Designing a nanobody against a UPF0033 domain-containing protein

The target is a UPF0033 domain-containing protein. The site considered here spans a helix and the strand beside it.

Target sequence: MIKINVIGKECPIPLNEFRKALRKAKVGEIIEIVGTHELSKGEIALAADETGQEILEIDEKDGIWRIVVKKVR

Starting nanobody: QVQLVESGGGVVQPGRSLRLSCAASGFTKTNYKTGWYRQAPGKQRELVAYIIFDDVFPRYADSVKGRFTISRDNSKNTMYLQMNSLKPEDTAVYYCARRVFMRGGETYWGQGTQVTVSS

All structures and binding changes here are computed predictions, and none has been confirmed by measurement. Numbering runs sequentially along each chain and follows no antibody scheme. Residues belong to the nanobody, whose binding loops are CDR1, CDR2 and CDR3, unless marked as the target's. Each variant is compared with its parent, the best design so far.

1. Is the variant with glutamine in place of Phe53 a stronger binder? Prediction: No, it is weaker. In the parent, this CDR2 ring rests against target Lys41, Gly42, Ala45 and Ile58, spanning helix and strand. The variant has no reliable bound pose, perhaps because a flexible amide covers that patch poorly.

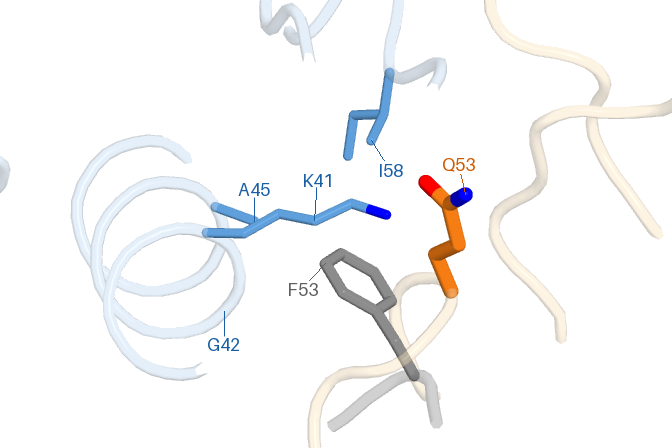
Glutamine in place of Phe53 near target Lys41, Gly42, Ala45 and Ile58, with the old side chain gray, the new one orange and target residues blue. In every panel, a dashed line is a polar contact in that particular model; some don't hold up in repeat predictions, and the text doesn't count them.

2. Suppose we put glutamate in place of Phe53 and isoleucine in place of Arg59. Is that an upgrade for binding? Prediction: No, a downgrade. The pair removes both the ring and Arg59's salt bridge to target Glu43, and the pose becomes uncertain. A charge on a largely nonpolar patch is probably costly, but either substitution could be responsible.

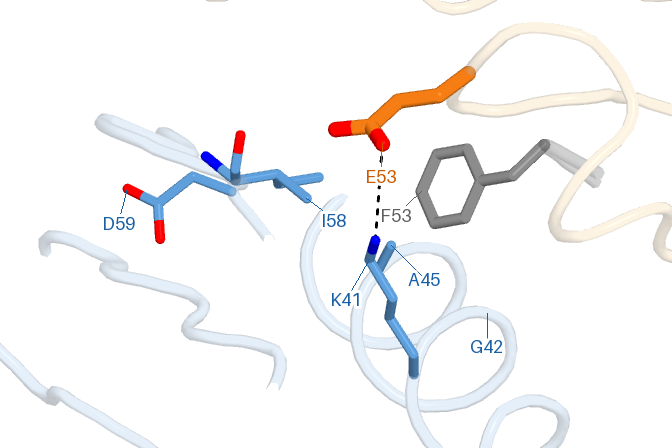
Glutamate in place of Phe53, near target Lys41, Ala45 and Ile58.

3. Do tyrosine in place of Arg59 and phenylalanine in place of Met102 leave affinity intact? Prediction: No, affinity drops. Tyrosine cannot form Arg59's salt bridge, and a rigid ring may fit poorly where the flexible Met102 of CDR3 lies along target Leu56 and Glu57. No dependable pose emerges to test either idea.

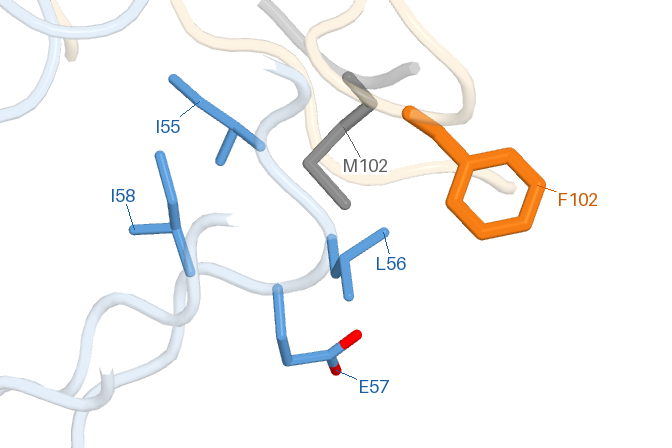
Phenylalanine in place of Met102, near target Leu56 and Glu57.

4. Is binding better with histidine in place of Phe57, or not? Prediction: Not better; about unchanged. Either CDR2 ring leans on target Leu39, so this spot seems to tolerate some polarity. Ile52 also reaches target Ala45, but the starting design remains the parent.

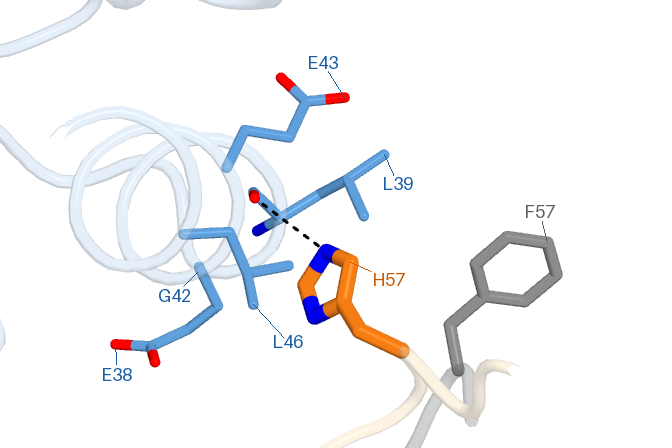
Histidine in place of Phe57 near target Leu39 and Glu43, with the parent laid onto the new pose.

5. Does histidine in place of Phe57, together with lysine in place of Arg99, leave binding intact? Prediction: Yes, and it improves it. His57 still meets target Leu39, while Lys99 in CDR3 keeps the salt bridge to target Asp49 without arginine's packing. Ile52 gains target Ala45, and Arg103 gains packing and a backbone hydrogen bond with target Leu56. Since histidine alone changes little, lysine seems to make the difference, alone or in combination. This becomes the parent.

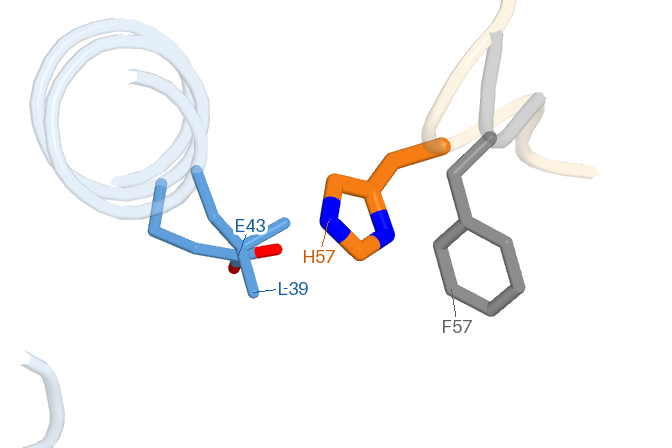
Histidine in place of Phe57, near target Leu39 and Glu43.

6. With arginine in place of Lys33 and tyrosine in place of His57, is binding stronger or weaker? Prediction: Much weaker. In the parent, Lys33 of CDR1 forms a salt bridge with target Asp49, and His57 touches target Leu39. Both replacements are bulkier and might crowd their partners, though the variant cannot be placed reliably.

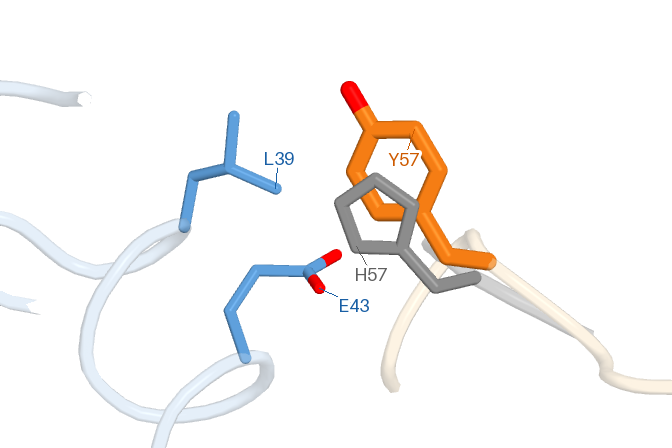
Tyrosine in place of His57, near target Leu39 and Glu43.

7. Is the variant with phenylalanine in place of Arg103 a stronger binder? Prediction: No, it is far weaker. Arg103 lies against target Leu56 and pairs with its backbone. Phenylalanine could in principle keep that hydrogen bond, so the lack of a settled pose suggests that the side chain matters too, perhaps through loop shape or charge.

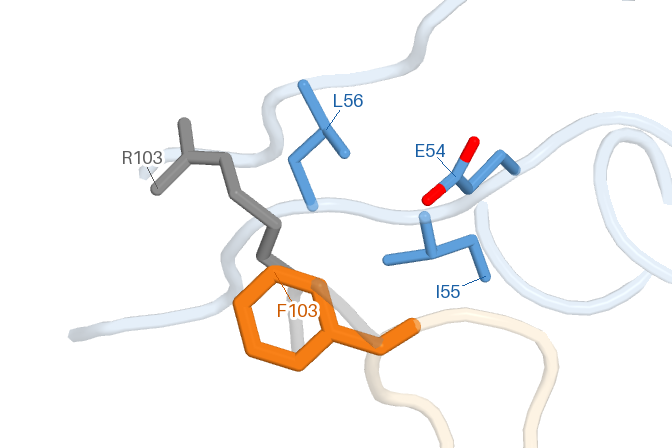
Phenylalanine in place of Arg103, near target Glu54, Ile55 and Leu56.

8. Suppose the only substitution is tyrosine in place of His57. Is that an upgrade? Prediction: No, a large downgrade. No convincing pose remains, so this substitution could by itself account for variant 6. Both phenylalanine and histidine fit beside target Leu39, which hints that tyrosine's added hydroxyl is hard to accommodate.

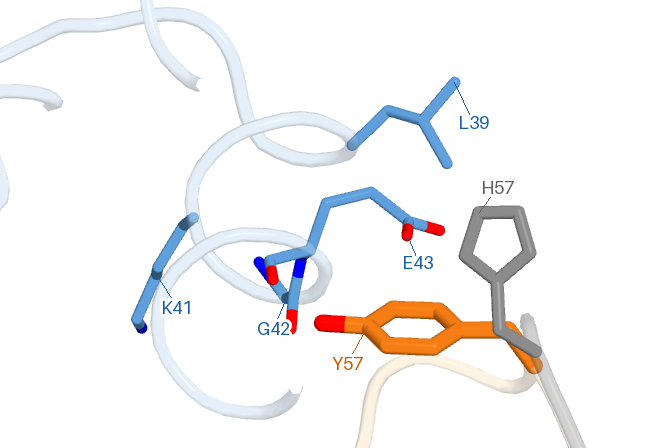
Tyrosine in place of His57 near target Leu39, Gly42 and Glu43, with the variant laid onto the parent's pose.

9. Do aspartate in place of Asn31 and glutamine in place of Tyr50 leave affinity intact? Prediction: No, it drops sharply. Asn31 in CDR1 hydrogen-bonds to the backbone of target Ile58, while Tyr50 in CDR2 covers target Leu46 and hydrogen-bonds to target Glu50. Aspartate lacks the amide donor and glutamine lacks the ring; either loss might explain the uncertain pose.

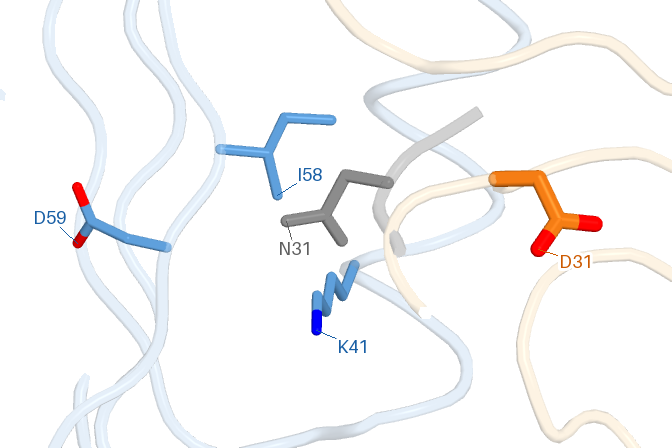
Aspartate in place of Asn31, near target Lys41, Ile58 and Asp59.

10. Is binding better with tryptophan in place of Phe101 and methionine in place of Arg103, or not? Prediction: It is much worse. Phe101 in CDR3 nestles among target Asp49, Ile55 and Ile58, where tryptophan may be too large. Methionine also removes a positive charge beside the acidic target strand. Without a trustworthy pose, the cause stays open.

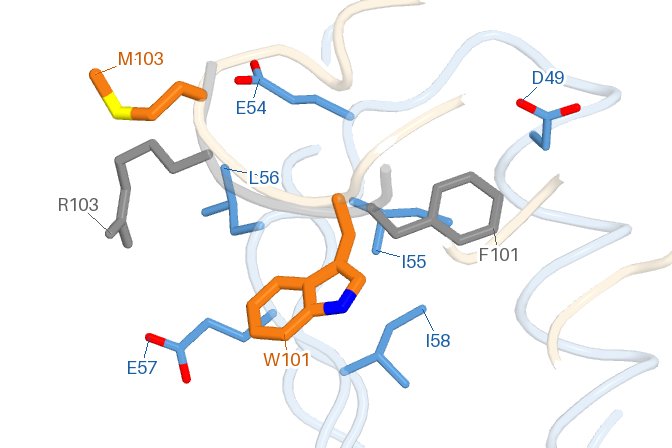
Tryptophan in place of Phe101 and methionine in place of Arg103, near target Asp49, Ile55, Leu56 and Ile58.

11. Do glutamine in place of Phe53 and histidine in place of Arg103 leave binding intact? Prediction: No, they impair it severely. The pair alters both the ring over the target helix and the residue against target Leu56, leaving no clear pose. This agrees with variants 1 and 7, although histidine's own share is unknown.

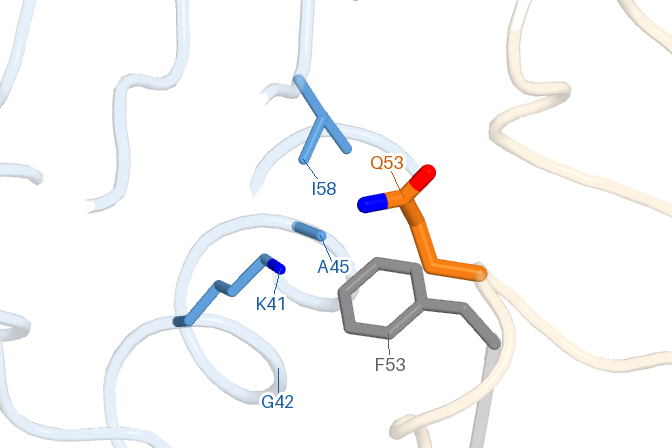
Glutamine in place of Phe53, near target Lys41, Gly42, Ala45 and Ile58.

12. With serine in place of Asn31 and leucine in place of Phe101, is binding stronger or weaker? Prediction: Far weaker. Both parent residues touch target Ile58. Serine may be too short to reach its backbone, and leucine may underfill the ring's space, but the modelled complex is too uncertain to tell.

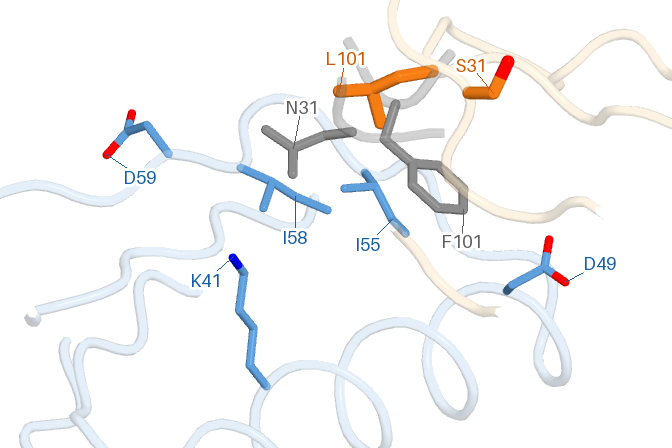
Serine in place of Asn31 and leucine in place of Phe101, near target Asp49, Ile55 and Ile58.

13. Is the variant with lysine in place of Pro58 and glycine in place of Glu106 a stronger binder? Prediction: Yes, stronger. These CDR2 and CDR3 positions make no lasting target contact before or after. Neighboring His57, however, gains a hydrogen bond to the backbone of target Leu39 and packing against target Gly42 and Glu43. Freer loops or a more positive charge facing an acidic site may help indirectly. Both substitutions carry forward.

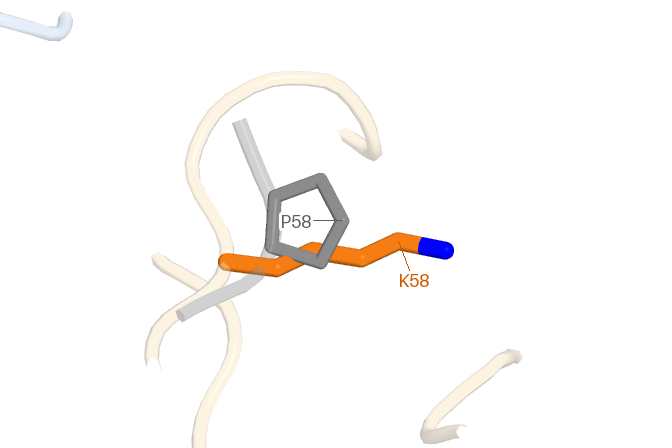
Lysine in place of Pro58, with no target residue near enough to draw.

14. Suppose we put tyrosine in place of Asn31 and isoleucine in place of Phe101. Is that an upgrade? Prediction: No, a downgrade. Tyr31 trades the hydrogen bond to target Ile58 for one to target Lys41, and Ile101 only grazes the patch that phenylalanine fills. Phe53 loses target Lys41 and Ile58, and His57 loses its hydrogen bond. New strand contacts from Met102 and Arg103 apparently do not compensate.

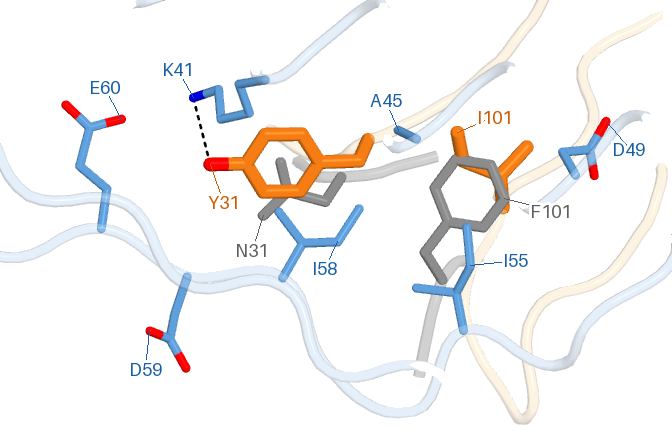
Tyrosine in place of Asn31 and isoleucine in place of Phe101, near target Lys41, Asp49, Ile55 and Ile58.

15. Do leucine in place of Tyr50 and valine in place of Ile52 leave affinity intact? Prediction: No, affinity drops. Leu50 hardly reaches target Leu46 and cannot hydrogen-bond to target Glu50. Val52 keeps target Leu46 but loses target Ala45. The smaller side chains seem to leave the helix poorly covered.

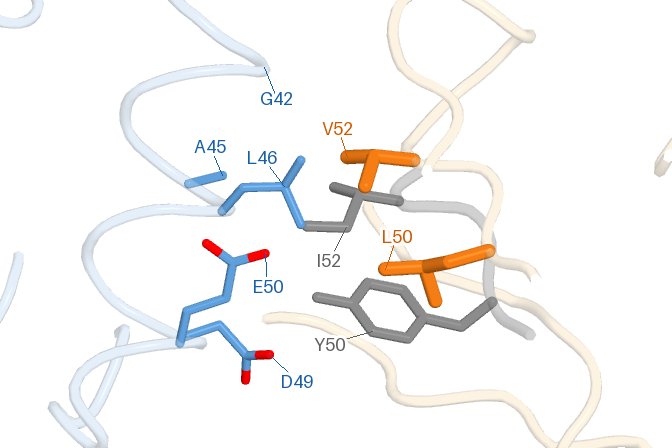
Leucine in place of Tyr50 and valine in place of Ile52, near target Ala45, Leu46 and Glu50.

16. Is binding better with leucine in place of Asn31 and isoleucine in place of Arg59, or not? Prediction: It is far worse. Leu31 touches target Ile58 without the hydrogen bond. Ile59 gives up arginine's packing on target Leu46 and its salt bridge, which in this parent is to target Glu50. His57 also loses its hydrogen bond. These losses probably outweigh a new salt bridge from Arg103 to target Glu57.

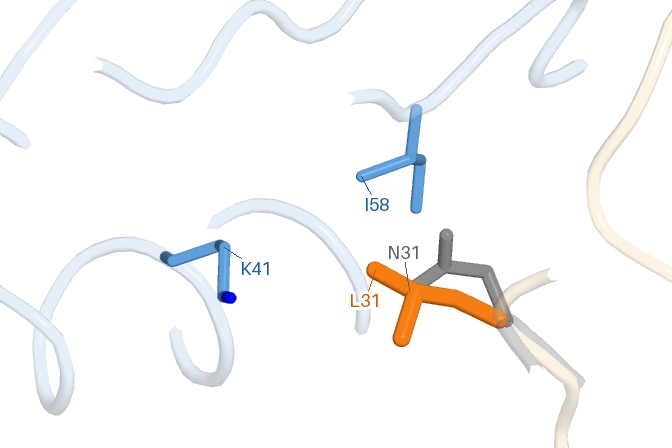
Leucine in place of Asn31, near target Lys41 and Ile58.

17. Does histidine in place of Phe53 leave binding intact? Prediction: Yes, and it improves it. The contacts do not explain why: His53 merely brushes target Lys41, and Asn31 loses its hydrogen bond, although Phe101 gains target Ala45. Unlike glutamine or glutamate, histidine keeps a flat ring, which may matter. This becomes the parent.

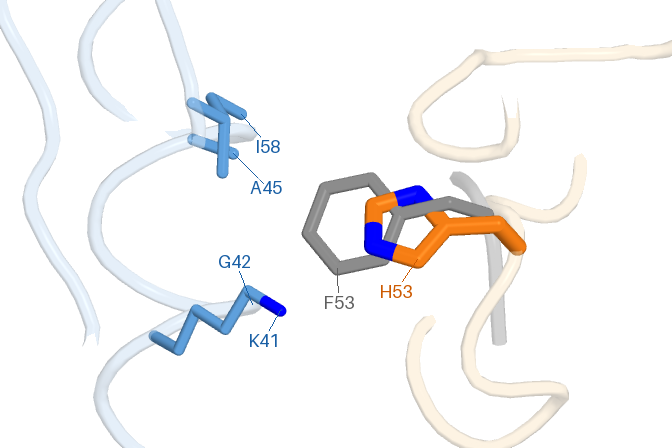
Histidine in place of Phe53, near target Lys41, Gly42, Ala45 and Ile58.

18. With arginine in place of Tyr50 and phenylalanine in place of His53, is binding stronger or weaker? Prediction: Stronger. Arg50 still covers target Leu46 and turns the hydrogen bond with target Glu50 into a salt bridge. Phe53 regains target Lys41, Gly42, Ala45 and Ile58, while Lys33 loses its packing against target Asp49. Arginine's long stem and charged tip plausibly suit this spot, though neither substitution is isolated here. Both are kept.

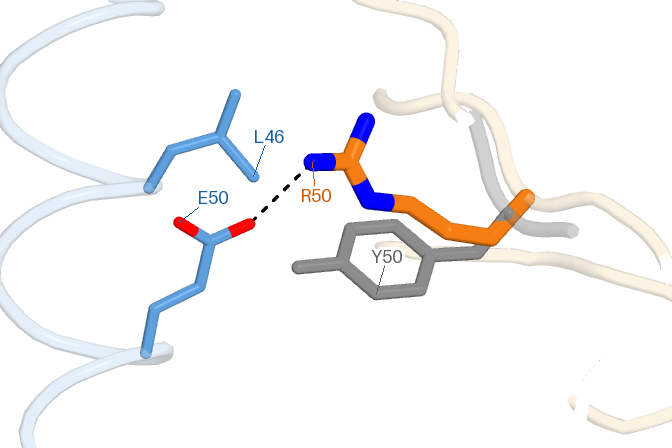
Arginine in place of Tyr50, near target Leu46 and Glu50.

Variant 18 is the best design overall and is predicted to bind far better than the start. It differs from the start by Arg50, His57, Lys58, Lys99 and Gly106.

Final nanobody: QVQLVESGGGVVQPGRSLRLSCAASGFTKTNYKTGWYRQAPGKQRELVARIIFDDVHKRYADSVKGRFTISRDNSKNTMYLQMNSLKPEDTAVYYCARKVFMRGGGTYWGQGTQVTVSS

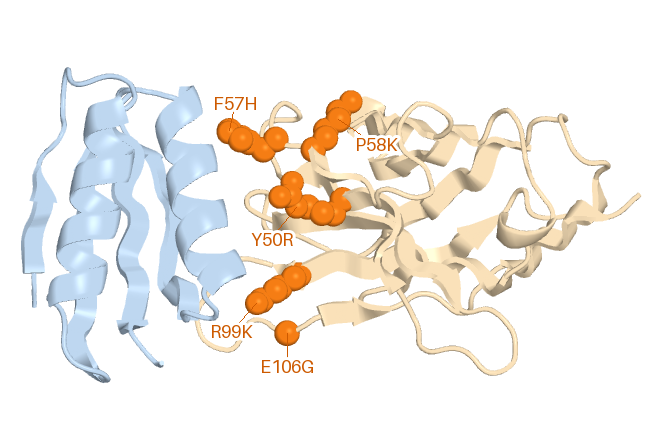
The final complex, with the target pale blue, the nanobody pale orange and side chains that differ from the start as orange spheres.

What does this target want from a binder? Along the helix, the predictions favor positive side chains facing its acids: Lys33 and Lys99 at target Asp49, and Arg50 and Arg59 at target Glu50. They also favor close packing, with Ile52 on target Leu46, His57 beside target Leu39, phenylalanine or histidine at position 53, and Phe101 between helix and strand. Along the strand, they favor hydrogen bonds, from Asn31 to the backbone of target Ile58, and from the backbone of Met102, Arg103 and Gly104 to target Ile55, Leu56 and Glu54, respectively.

The clearest substitutions to avoid, each tested alone, are glutamine at 53, tyrosine at 57 and phenylalanine at 103. Replacing Asn31, Arg59 or Phe101, or shrinking positions 50 and 52, is also disfavored, though that evidence comes only from paired substitutions.